User: The target is a dihydrodipicolinate synthetase family protein from Humitalea rosea: MKAEDSAVEVQRLVATCGGALTVFNGRAGLELTDCLRAGCAGMIPAPECADVQIRVYGAAAVGDWAAAEALYARILPMIAFAMQGVAMFLCYGKRMTAWRMGLPEGVERSPALAPTPFGLACARRFTEALGPYPGA

The starting binder is a 93-residue minibinder: SSVDLGLILKPPPPDADPDDPDDNAQLVVRIVDRDTGDVVEEVTFRGEEILSPEVMPLLREAFAAEMADDDEALDEAMDELEELAEELAERHR

Folding the sequences together gives this model.
Amino acid sequence: MKAEDSAVEVQRLVATCGGALTVFNGRAGLELTDCLRAGCAGMIPAPECADVQIRVYGAAAVGDWAAAEALYARILPMIAFAMQGVAMFLCYGKRMTAWRMGLPEGVERSPALAPTPFGLACARRFTEALGPYPGA
Amino acid sequence: SSVDLGLILKPPPPDADPDDPDDNAQLVVRIVDRDTGDVVEEVTFRGEEILSPEVMPLLREAFAAEMADDDEALDEAMDELEELAEELAERHR
């Protein structure tokens, strides 16, 4: 089951089902650590920081919540910036993915926004804070 | 382009070694029909294998193909990812 509500509502769903239902978080990793604490089995990561979200998941899986929270804190500004809707993802999320992977920017798709200089500056700052994708 | 490339983080399979960091999760790479939401194709990797020097270049190719709106190139990248995933699964036995 894909849950797109807050971590508090995710916890209610997991508790109501007695842990028998596999719940996936569908919010690009927003509230990732608390959704994992709430009993989410998995999640749909934003591709621009999926490398870090894999590490957050791995740290949480072994109970290292200090490491999980430290890694999550590194990606939260990027997730919050892009997690405003499909148009923001198509515009800035895909660009940040391409930049971190060392790829050229792709063709424009509907309903993508046209980027602004301010939006690009924000996206650049977030991608530079994380650096290149491993192996890029 | 008729498809979107997506990722899913999932729990490890039941036979996973809890002490192996590559076995503490699975990552699914999939393509989904943009209009219907149906999964067209998917490939699964263990844990941090996706970050390895073997897998990451193919993942980059898949994202490049999707960004270029090139469905044929995307299908080819997914086939290569599938072959590599089978190779890596053999190593875990």

How does it sit?

Advisor: All structures and outcomes here are computed, so they are plausible but untested. The binder's first strand lies along a target loop, with L9 hydrogen-bonding backbone to backbone with target M43. Its second helix lays R60, F63, A64 and M67 against the target's surface around M101 and L103. Binder D4 and E66 form salt bridges with target R109 and K94, respectively.

User: What does E48R do? Binder E48 only grazes target I54 and R55.

Advisor: The variant ranks worse than the start. R48 finds no steady partner, and the binder's L51 contact with target D51 and E66 salt bridge disappear. Repulsion from target R55 may contribute.

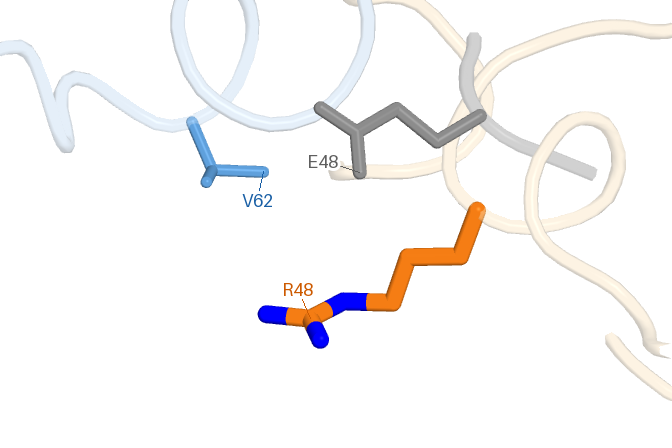
E48R near target V62, with the old binder overlaid on the new pose; in close-ups, old side chains are gray, new ones orange and target residues blue. Only one of the repeated predictions is pictured each time, with dashes for its possible hydrogen bonds; the text counts only contacts that most of the models share.

User: And I50V, where the isoleucine brushes target I54?

Advisor: Computed binding goes up, making this the running best. The smaller valine brushes I54 too, so the contacts don't explain the gain.

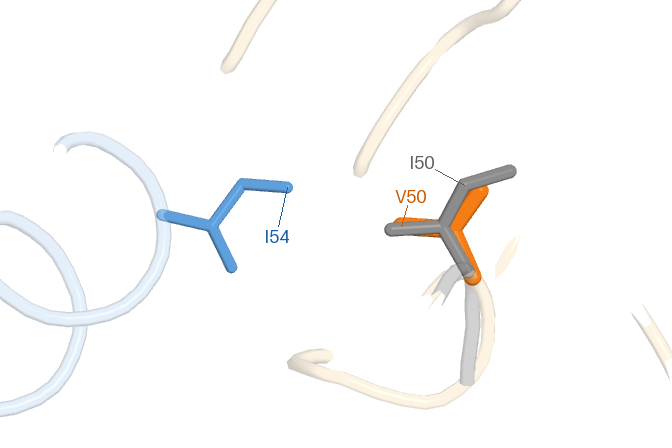
I50V beside target I54.

User: Binder R60 hydrogen-bonds to the backbone of target M101 and G102 and rests on M101 and L103. What about R60N?

Advisor: It is predicted to destabilize the complex greatly. N60 keeps only the packing on M101. Asparagine is probably too short to reach the backbone oxygens that arginine's long side chain can.

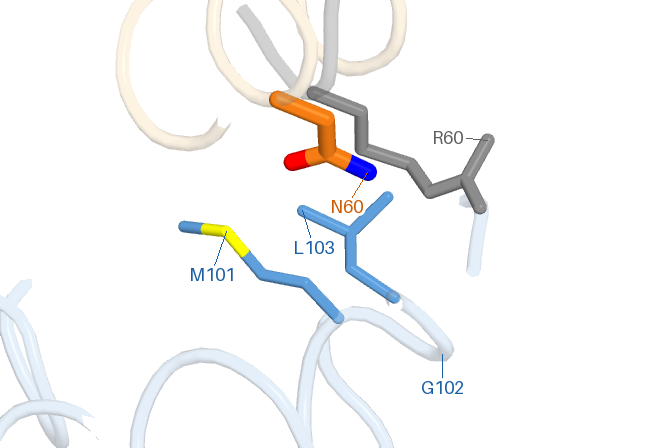
R60N with target M101, G102 and L103.

User: How about N24M+L27I+R60L? Besides those R60 contacts, N24 touches target G58 and L27 touches target I54.

Advisor: This ranks far worse. M24 meets target V62, I27 skims Y57, and L60 lies on M101 and Y133. Leucine's side chain cannot hydrogen-bond, which fits the asparagine result, though the other substitutions may share the blame.

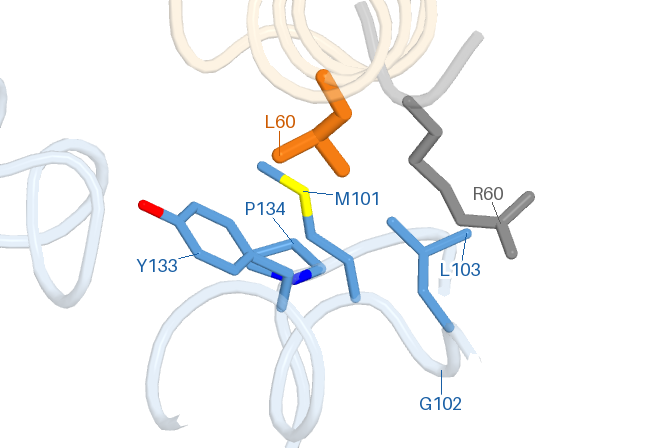
R60L with target M101, G102, L103 and Y133.

User: What of K10E+R34W+M56L? K10 grazes target A41, G42 and Y57, R34 now has no steady contact, and M56 touches target Y133.

Advisor: The combination is computed to be unfavorable. E10 reaches target F24, W34 leans on R109, and L56 adds P134. The added packing leaves the decline unexplained.

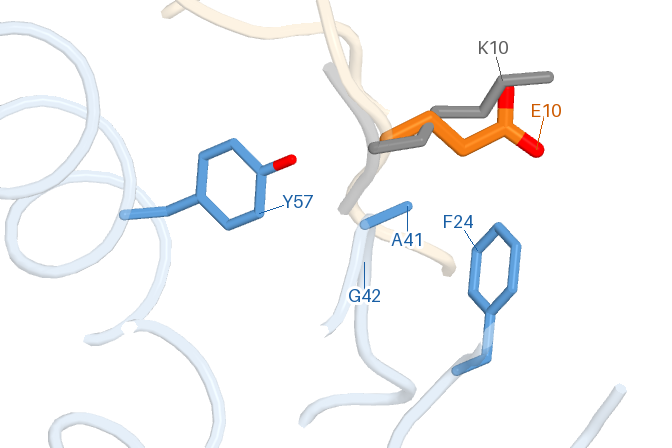
K10E with target F24, A41, G42 and Y57.

User: And E48Q+F63L+E66Q? E48 now rests on target I54, F63 covers P47, T97 and M101, and E66 pairs with K94.

Advisor: Computed binding goes down sharply. Neither glutamine holds a steady contact, L63 loses target T97, and binder M67 loses its backbone hydrogen bond to target V107. Reduced nonpolar coverage and the missing charge pair could both matter.

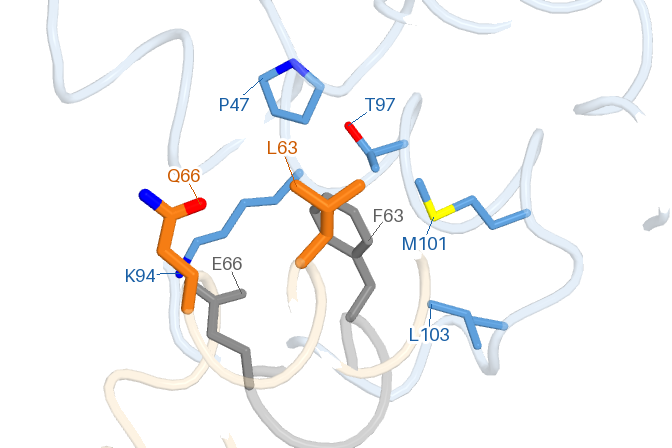
F63L and E66Q with target P47, K94, T97 and M101.

User: Besides its backbone bond, L9 nestles among target M43, P45, Q53, I54 and Y57. What happens with L9E?

Advisor: The variant ranks far worse. E9 touches only Y57, the backbone bond is gone, and binder L7 leaves target P45. This largely nonpolar pocket probably cannot accommodate a charge.

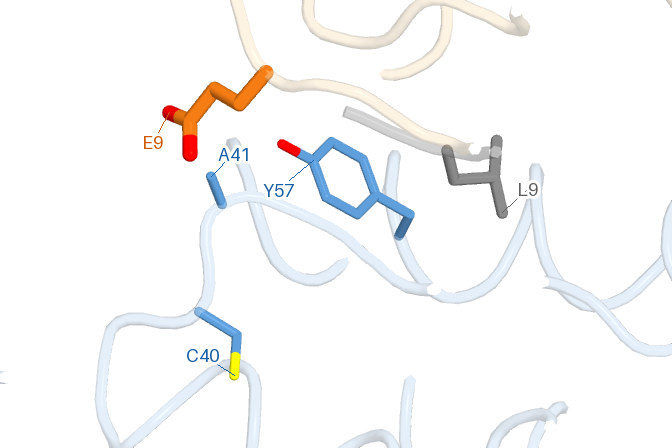
L9E with target C40, A41 and Y57, the old binder overlaid on the new pose.

User: What about L7M+K10Q+M67L? L7 sits on target P45, K10 grazes A41, G42 and Y57, and M67 touches T97 and A98 while bonding to V107's backbone.

Advisor: Together they are predicted to stabilize the complex, and all three carry into the new running best. M7 spans target P45, P47 and A50, and Q10 meets F24. L67 keeps the backbone bond and lies against K94, A98 and L103. Broader packing may outweigh the loss of E66's salt bridge, but no single substitution can be credited.

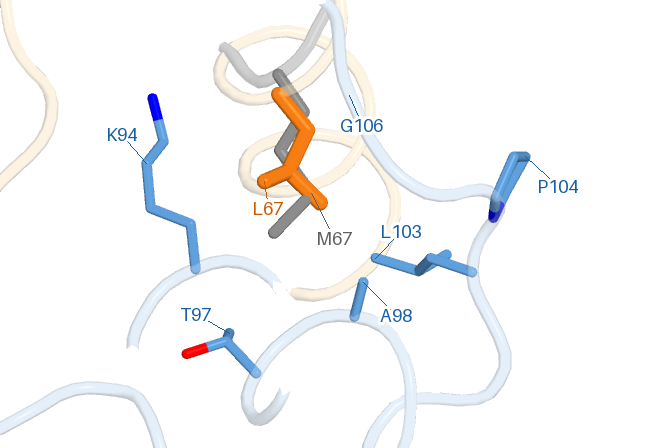
M67L with target K94, T97, A98 and L103.

User: And I8V+A25Y+F63I? I8 contacts target F24, A25 contacts Y57, and F63 contacts P47 and M101.

Advisor: It ranks about level, so the running best stays. Y25 spreads across target I54, Y57, G58 and A61, but V8 leaves F24, I63 leaves P47, and binder D4 loses its salt bridge. Gains and losses may cancel.

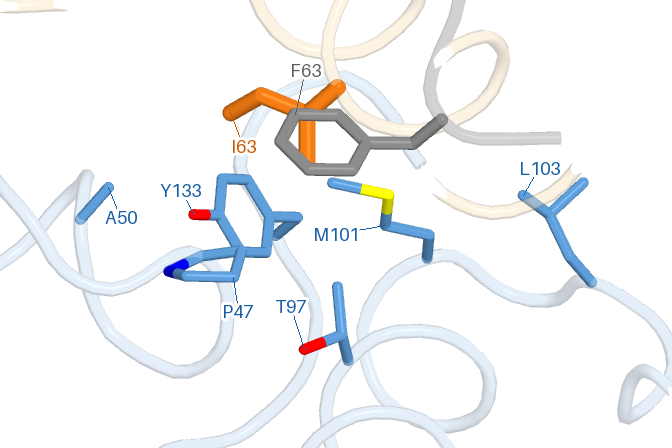
F63I with target P47, T97 and M101.

User: What does L9F do? The leucine now packs against target M43, P45, I54 and Y57.

Advisor: It is computed to be strongly unfavorable. F9 retains the backbone bond but trades packing on M43 for Q53, while binder L27 loses target I54. The ring may be too bulky for the pocket.

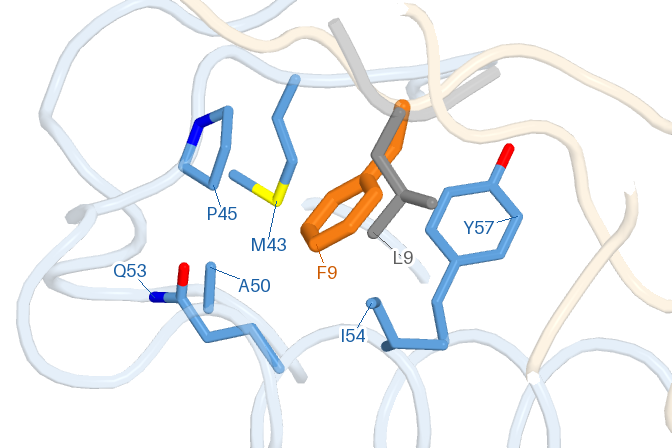
L9F with target M43, P45, Q53, I54 and Y57.

User: How does L27M+E48D+D69R fare? L27 rests on target I54, E48 skims I54 and R55, and D69 touches V107.

Advisor: Computed binding goes down. M27 and D48 stay near I54, while R69 gives up V107 and approaches target R109. Repulsion between the arginines is a plausible cause, though it isn't isolated.

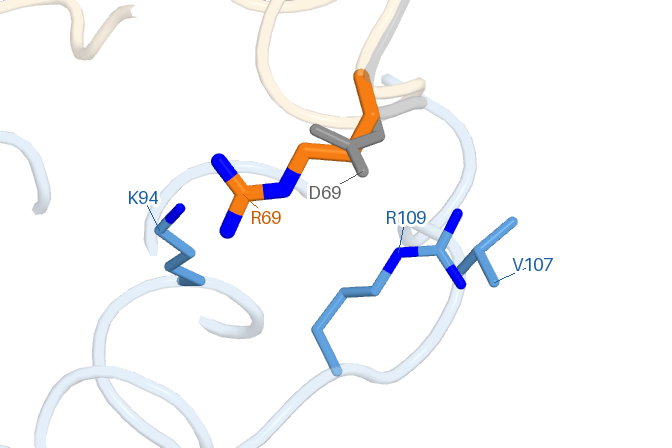
D69R with target K94, V107 and R109.

User: And L9Y+R34Q+E66W? L9 fills its pocket, R34 now lies against target R109, and E66 grazes K94 and R109.

Advisor: These are predicted to destabilize the complex severely. Y9 adds hydrogen bonds to the backbone of target A50 and I54 but loses Y57. Q34 has no steady partner, and W66 meets target F89 and K94. As with phenylalanine, the ring at position 9 may fit poorly.

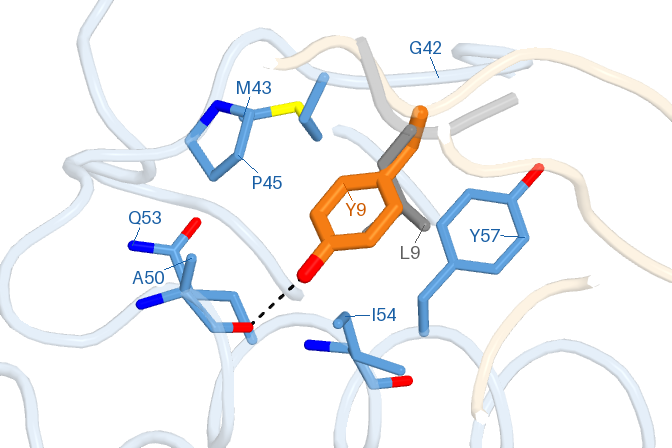
L9Y with target M43, A50, I54 and Y57.

User: What about L9F+Q10R+N24G? Next to the pocketed L9, Q10 touches target F24, while N24 skims Y57, G58, A61 and V62.

Advisor: That ranks far worse. F9 loses the backbone bond to target M43, R10 leaves F24, and G24 makes no steady contact. Since L9F alone is costly, it could account for much of this.

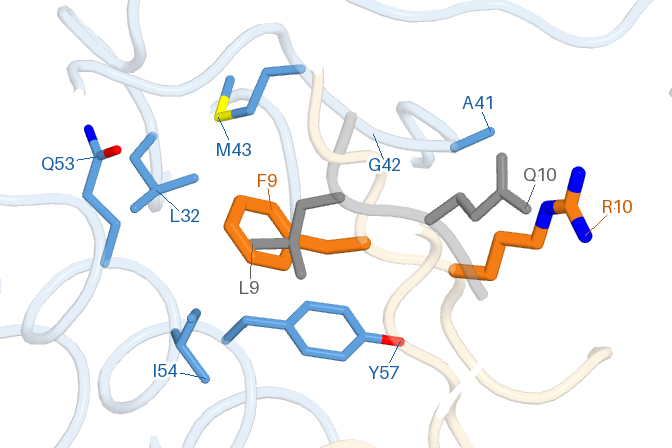
L9F and Q10R with target A41, M43, I54 and Y57.

User: E90, in the binder's third helix, has no steady target contact. What does E90A do?

Advisor: Computed binding is essentially unchanged, and the substitution isn't kept. Alanine makes no contact either, as expected away from the interface.

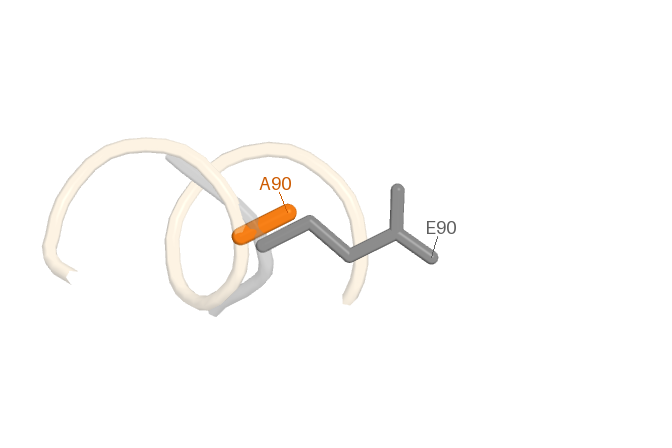
E90A, with no target residue close enough to draw.

User: And A62L, in the second helix, where A62 also lacks a steady contact?

Advisor: It is computed to be unfavorable. L62 stays clear of the target, yet binder L9 loses target P45 and L27 loses I54. The larger side chain may shift the binder indirectly.

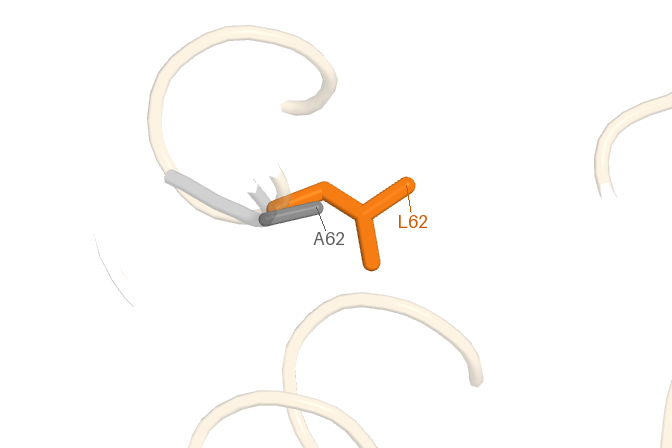
A62L, with no target residue within drawing range.

User: What of L9I+V40E+A62L? Of these, only L9 engages the target, through its pocket and backbone bond.

Advisor: The variant ranks about the same and isn't carried forward. I9 preserves leucine's contacts and adds target Q53, while E40 and L62 have no steady partners. Binder E48 gains a salt bridge with target R55. Isoleucine seems tolerated, though what offsets the cost of A62L is unclear.

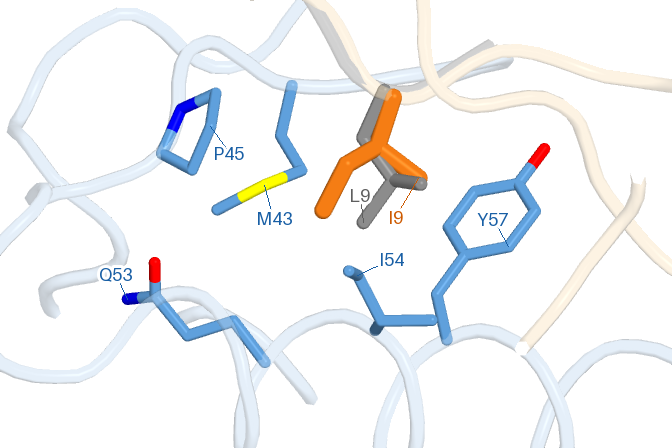
L9I with target M43, P45, Q53, I54 and Y57.

User: Which design is best overall, and what does this target want?

Advisor: The best is L7M+K10Q+I50V+M67L, which ranks better than the start and has a confidently predicted interface: SSVDLGMILQPPPPDADPDDPDDNAQLVVRIVDRDTGDVVEEVTFRGEEVLSPEVMPLLREAFAAELADDDEALDEAMDELEELAEELAERHR

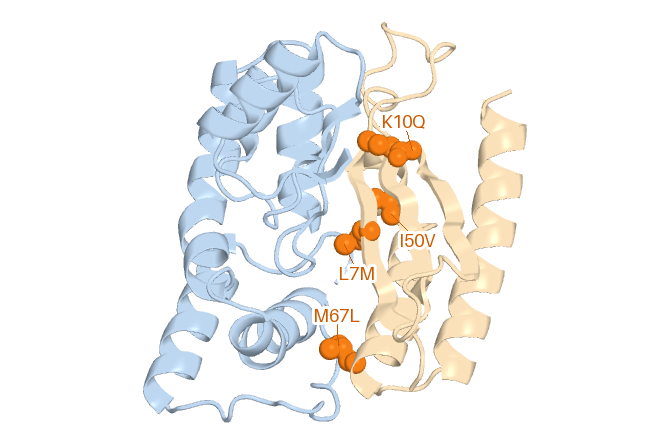
The final complex, with the target pale blue, the binder pale orange and the changed side chains as orange spheres.

The predictions favor leucine, or perhaps isoleucine, at binder position 9, filling the pocket of target M43, P45, I54 and Y57 and keeping the backbone bond to M43. They also favor arginine at 60, which reaches the backbone of target M101 and G102.

Around these, they favor nonpolar packing: binder M7 on target P45, P47 and A50, F63 on P47 and M101, and L67 on A98 and L103, with Q10 against F24. Those preferences are less certain because they come from combined substitutions. Valine is preferred to isoleucine at 50, for no evident reason.

They disfavor a negative charge or aromatic ring at 9, shorter side chains at 60, arginine at 48 and possibly 69, and leucine alone at 62. Extra contacts do not by themselves ensure better computed binding.